# Editing a nanobody against a Pseudomonas DUF1652 protein

Our target was a DUF1652 domain-containing protein from Pseudomonas, possibly just one domain of it. The site combined an exposed strand, whose backbone offered hydrogen bonds, with a neighbouring helix bearing both greasy and polar side chains.

Target sequence: MMSVLEQRHIVECAFLPLACSCHIDGHESVTIQIRDPVTSQVYLNVTGISRVELSTSRQISQLVAQLRQDLRTLNSGSDRKEA

Starting nanobody: QVQLQESGGGLVAAGGSLRLSCAASGNTDSIDRMGWYRQAPGKERELVASISSGGGTNYADSVKGRFTISRDNAKNTVYLAMASLKPEDTAVYYCAAILEGPSGRGGLYRVSRTYWGQGTQVTVSS

Numbering ran sequentially along each chain, without an antibody scheme. All structures and binding effects here were computed, not measured, and may be mistaken.

At the outset, the nanobody's CDR3 loop made the interface. Its R110 and S112 paired backbones with target T47 and N45, while its Y109, V111 and R113 lay against the target and its R105 formed a salt bridge with target E53. Edits fell in CDR3 unless I say otherwise.

## N to T at position 27, E to M at 100, R to T at 110, T to Y at 114

With these four edits, predicted affinity rose, and the mutant became the running best. Binder T114 had only grazed the target; Y114 rested against target V42 and Y43 and paired backbones with Y43, plausibly extending the strand pairing. Binder T110 kept the bond to target T47, while M100 and CDR1's T27 made no steady contact. No single edit could take the credit.

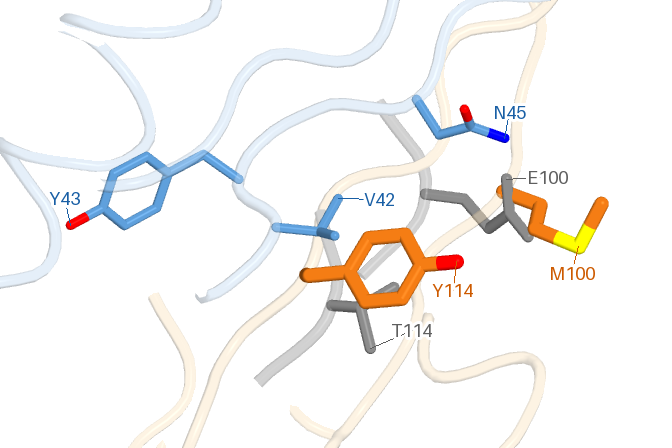
T to Y at 114 and E to M at 100, with old side chains gray, new ones orange, and target V42, Y43 and N45 blue. Throughout, dashed lines are the polar contacts of just the one model drawn; the discussion ignores those that don't recur across predictions.

## G to Y at position 104

This tyrosine left predicted affinity about level. The glycine had no steady partner, whereas Y104 hydrogen-bonded to target Q66 and D70. Those extra contacts brought no clear benefit, so the glycine stayed.

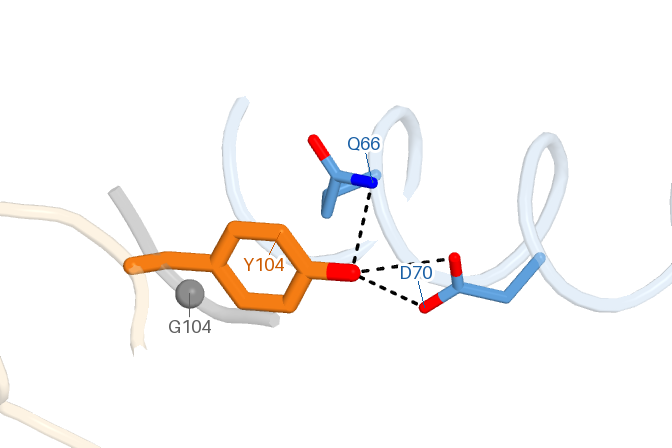
G to Y at 104, with target Q66 and D70.

## S to D at position 103, L to I at 108, V to L at 111, Y to R at 115

This mutant scored far below the running best and had no reliable docked structure. Binder V111 had leaned on target V46, and Y115 on target L74. Putting a charge beside that leucine may have hurt, but the four edits could not be separated.

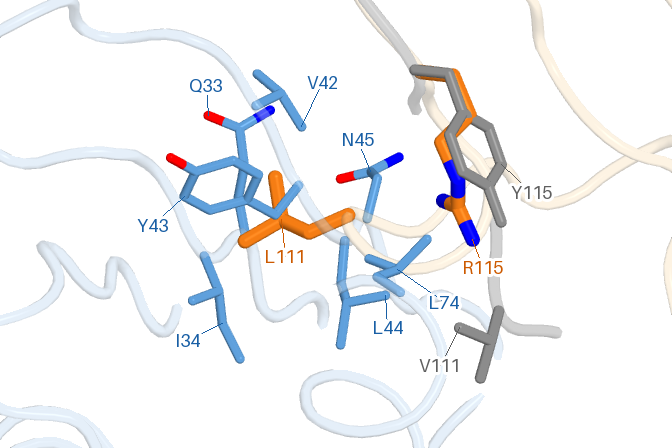
V to L at 111 and Y to R at 115, overlaid on the earlier pose near target V42 to N45 and L74.

## Y to N at position 114

Asparagine made a far poorer predicted binder, with no trustworthy pose. It could in principle offer the same backbone bond as tyrosine, so I inferred that the ring lying over target V42 and Y43 mattered.

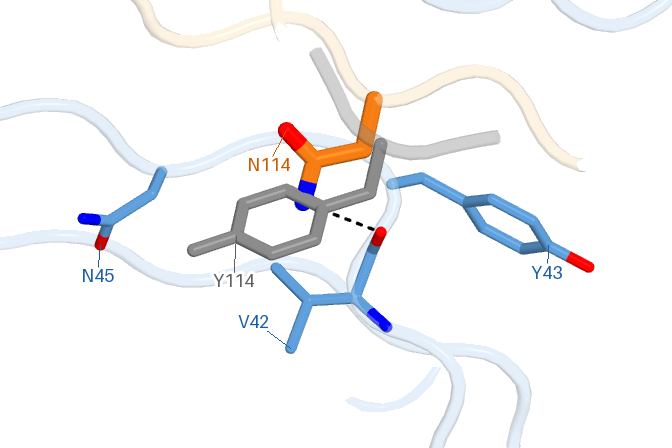
Y to N at 114, with target V42, Y43 and N45.

## V to H at position 111

Predicted affinity fell sharply with histidine, and the placement became uncertain. Valine had sat against target V46, between strand and helix. A bulkier, polar ring probably suited that largely greasy space badly.

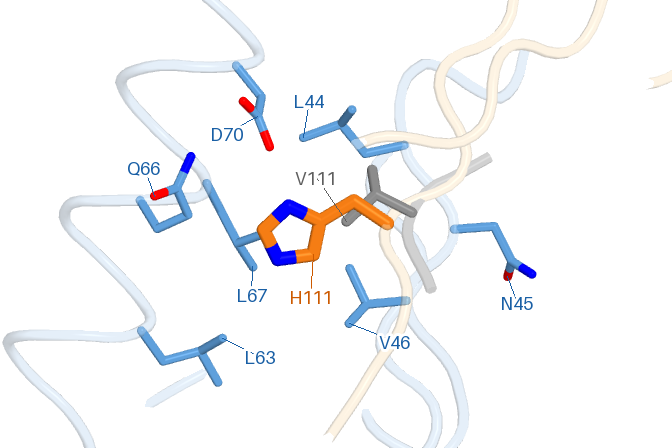
V to H at 111, with target L44, V46, L67 and D70.

## T to S at position 110, Y to L at 114

The pair brought a large predicted loss and no dependable pose. Binder T110 had bonded to target T47 through its backbone, which serine shared. I suspected the missing ring over target V42 and Y43, though neither edit was isolated.

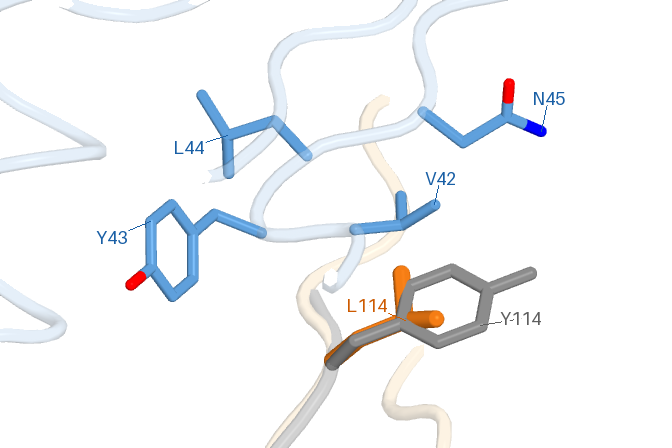
Y to L at 114, with target V42 to N45.

## T to R at position 110

Restoring arginine scored about the same as the running best. Both residues made the same backbone bond to target T47, suggesting that the side chain mattered little here. Threonine was retained.

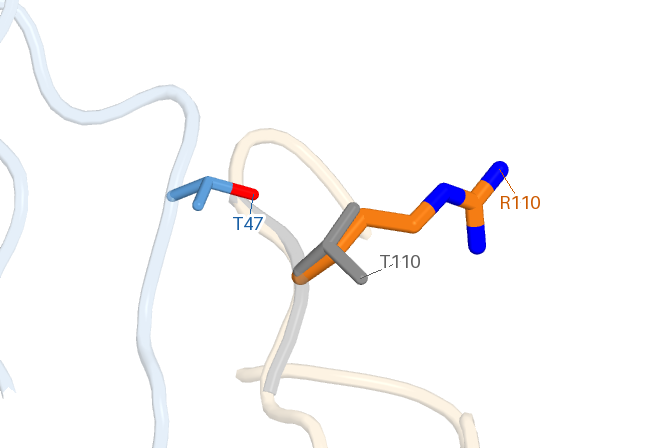
T to R at 110, with target T47.

## S to D at position 103, T to S at 110, V to L at 111, R to L at 113

The resulting mutant was predicted to bind more weakly. Binder L113 still touched target L44 and L74 but lacked arginine's salt bridge to target D70, a possible cause. Binder L111 met target L44 and D70 instead of V46, S110 kept its backbone bond, and D103 found no steady partner.

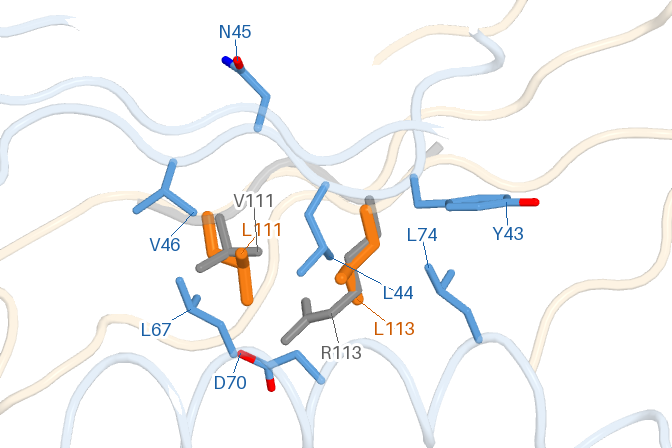
V to L at 111 and R to L at 113, with target L44, V46, D70 and L74.

## L to K at position 108

Lysine gave a predicted gain and was carried into the running best. Like leucine, it only brushed target G48 and E53, although binder Q1 gained a hydrogen bond to target T73's backbone. Attraction to the acidic E53 was plausible, but the contacts did not establish it.

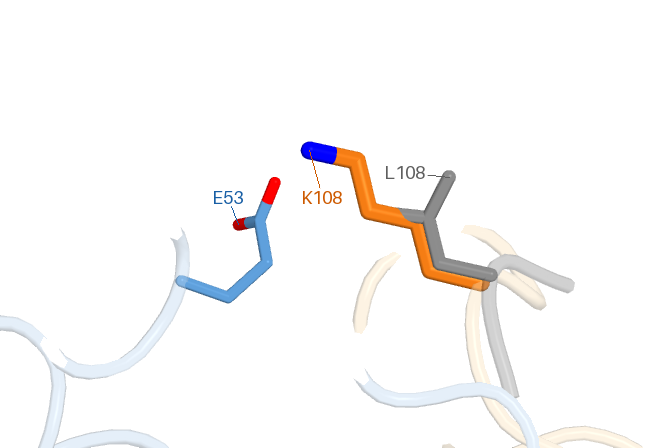
L to K at 108, with target E53.

## Y to I at position 114

The isoleucine mutant was predicted to bind far more weakly. It lost contact with target Y43, and its backbone bond moved to target V42. Despite some new packing by binder Y109 and V111, a greasy side chain apparently could not replace tyrosine.

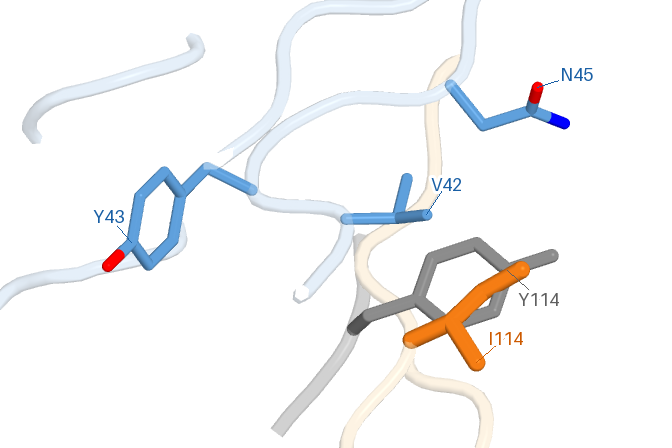
Y to I at 114, with target V42, Y43 and N45.

## G to N at position 104, R to P at 105, Y to F at 114, Y to P at 115

Together these scored far below the running best, without a credible pose. Binder G104 and R105 had merely skimmed target Q66, while Y115 had rested on target L74. Two prolines may have distorted the loop, one right beside the paired strand.

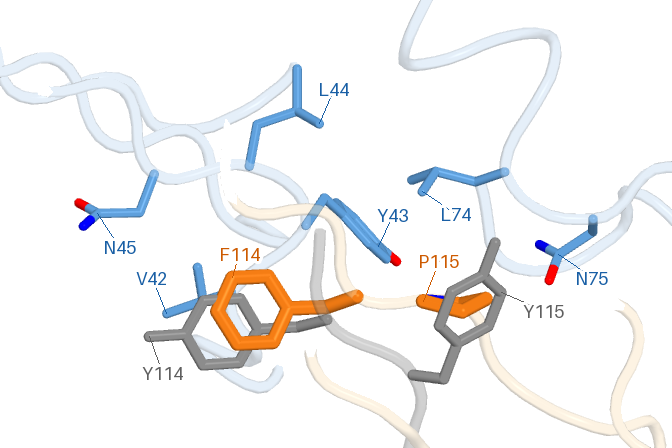
Y to F at 114 and Y to P at 115, with target V42 to N45, L74 and N75.

## G to Y at position 104, V to I at 111

Predicted affinity hardly moved, and neither edit was kept. Binder I111 reached beyond target V46 to Q66, L67 and D70, while Y104, like the glycine, just grazed target Q66. Again, wider contact brought no evident reward.

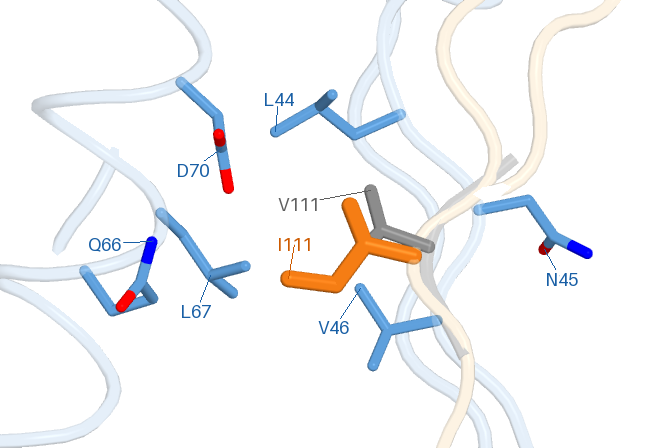
V to I at 111, with target V46, Q66, L67 and D70.

## I to S at position 98, K to Y at 108, T to R at 110, Y to T at 114

This combination was a much poorer predicted binder and could not be placed confidently. Binder I98 had made no steady contact, and arginine at 110 had been tolerated. Losing the ring on target V42 and Y43, or the charge near target E53, seemed likelier explanations.

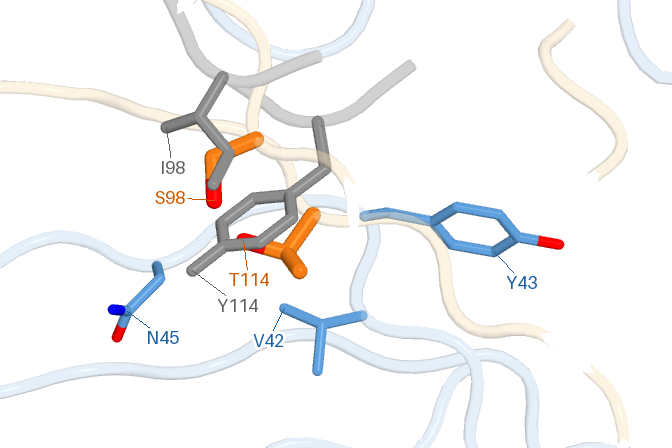
Y to T at 114 and I to S at 98, with target V42, Y43 and N45.

## S to T at position 103, Y to F at 114

Here predicted affinity fell. Binder F114 kept the packing on target V42 and Y43 and the backbone bond, even adding target N45, while T103 lost a faint touch on target Q66. The contacts explained little; either the missing hydroxyl or the threonine could have been responsible.

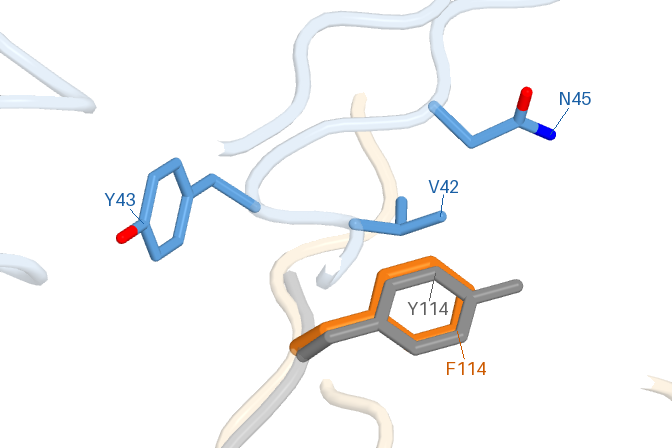
Y to F at 114, with target V42, Y43 and N45.

## R to I at position 105, V to G at 111

This mutant was predicted to bind more tightly and became the running best. Where arginine had skimmed target Q66, I105 settled against target Q62 and Q66. Binder G111 gave up valine's packing on target V46, and the pose shifted: binder S103 now met V46, G104's backbone bonded to target D70, and P102 reached target G77. Removing a side chain may have let the loop settle in, though the edits were only tested together.

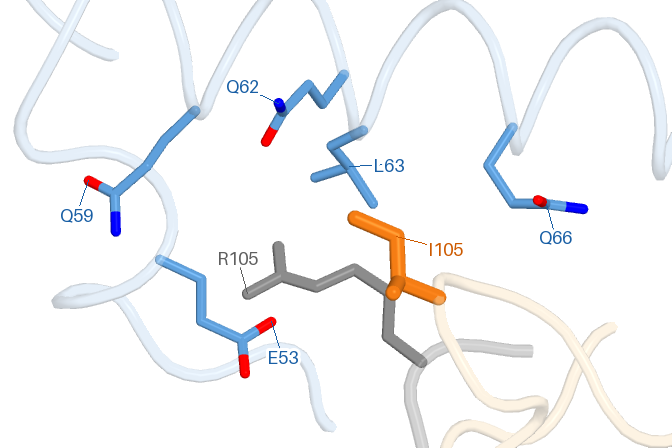
R to I at 105, with target E53, Q62, L63 and Q66.

## G to Y at position 104, I to A at 105, T to S at 110, R to K at 113

A large predicted loss followed, with no convincing pose. Binder G104 had bonded to target D70, I105 had covered target Q62 and Q66, and R113 had bonded to target L71's backbone. Disturbing any of these holds on the helix could have contributed.

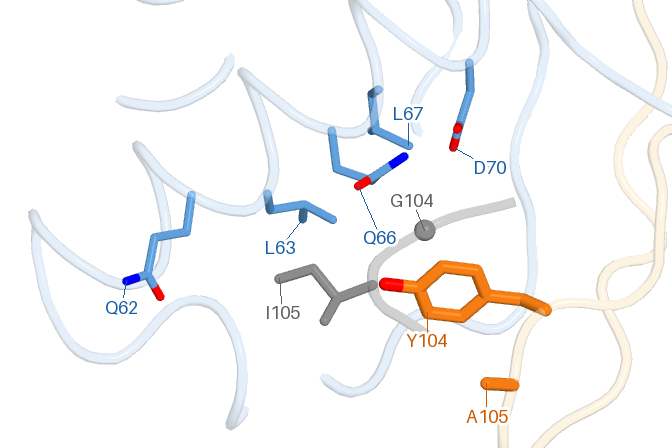
G to Y at 104 and I to A at 105, overlaid on the earlier pose near target Q62, Q66 and D70.

## G to Y at position 104, T to R at 110

These two edits, each neutral earlier, now scored far below the running best. Binder R110 kept its backbone bond. Binder Y104 lay against target V46, Q66, L67 and D70, but the pose moved, and binder S103 lost V46 and D70. The ring probably competed for space the rearranged loop had filled.

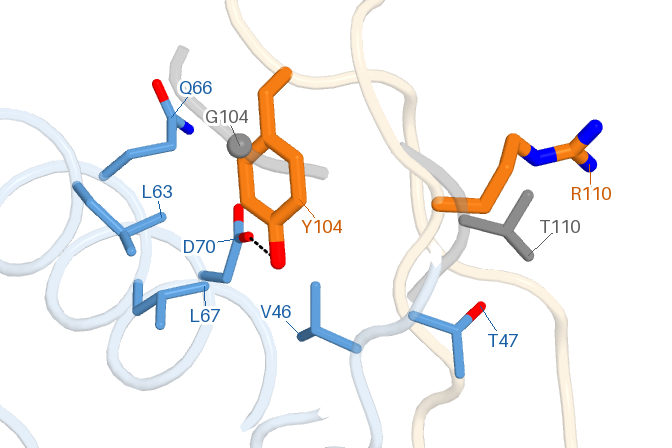
G to Y at 104 and T to R at 110, with target V46, T47, Q66, L67 and D70.

## G to P at position 101, P to L at 102, R to K at 113, Y to R at 114

Predicted affinity dropped steeply, and no pose was reliable. Binder P102 had touched target G77, R113 target L71 and L74, and Y114 the target's strand. Relocating a proline while replacing both 113 and 114 left several possible causes.

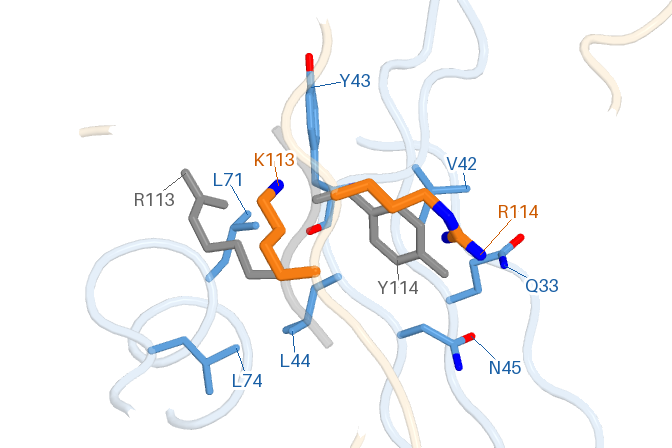
R to K at 113 and Y to R at 114, overlaid on the earlier pose near target V42, Y43, L71 and L74.

## L to F at position 99, Y to F at 114

The two phenylalanines made a far poorer predicted binder. Binder F114 preserved tyrosine's contacts, but F99 lost leucine's light touch on target L74. The pose shifted, breaking the bonds from binder G104 to target D70 and binder R113 to target L71, which may explain the loss.

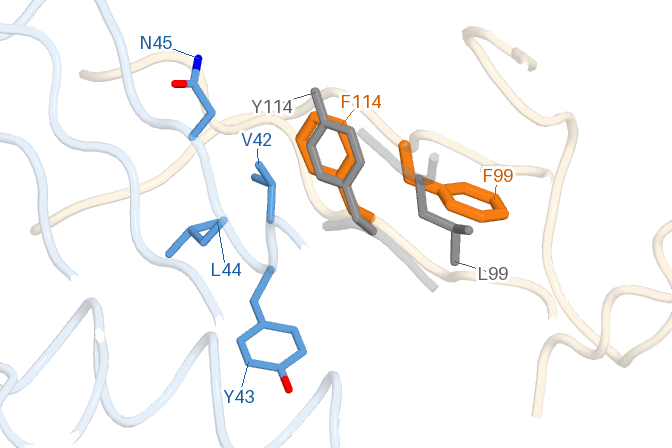
Y to F at 114 and L to F at 99, with target V42 to N45.

## What the target favored

The overall best was the mutant that introduced I105 and G111, also carrying T27, M100, K108, T110 and Y114. It scored far above the start, with a moderately confident predicted interface.

Final nanobody: QVQLQESGGGLVAAGGSLRLSCAASGTTDSIDRMGWYRQAPGKERELVASISSGGGTNYADSVKGRFTISRDNAKNTVYLAMASLKPEDTAVYYCAAILMGPSGIGGKYTGSRYYWGQGTQVTVSS

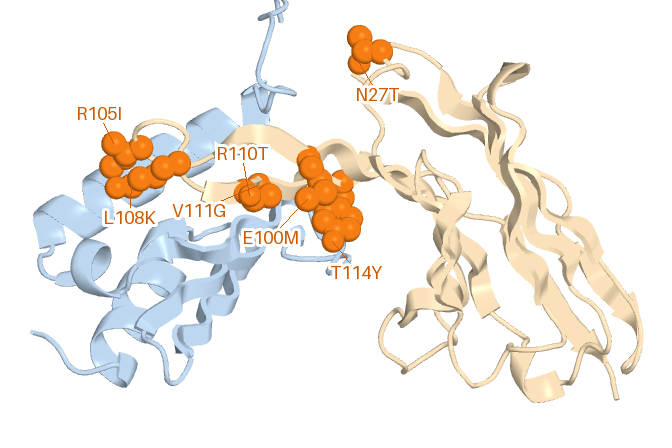
The final complex, target pale blue and binder pale orange, with side chains that differ from the start as orange spheres.

The predictions favored a CDR3 that paired backbones with the target's strand, binder 110, 112 and 114 meeting target T47, N45 and Y43. Tyrosine was preferred at 114: every mutant replacing it scored lower, though phenylalanine was never tested alone. Framework R45 and W116 added contact with target Q41.

Near target E53, the best design used K108 for a salt bridge and Y109 for packing and a hydrogen bond. Along the target's helix, it used hydrophobic I105 on Q62 and Q66, small S103 and G104 at D70, and long R113 at L71 and L74, alongside G111.

The predictions argued against losing the ring at 114, against histidine at 111 and, less certainly, against bulk at 104 once the loop lay close to the helix.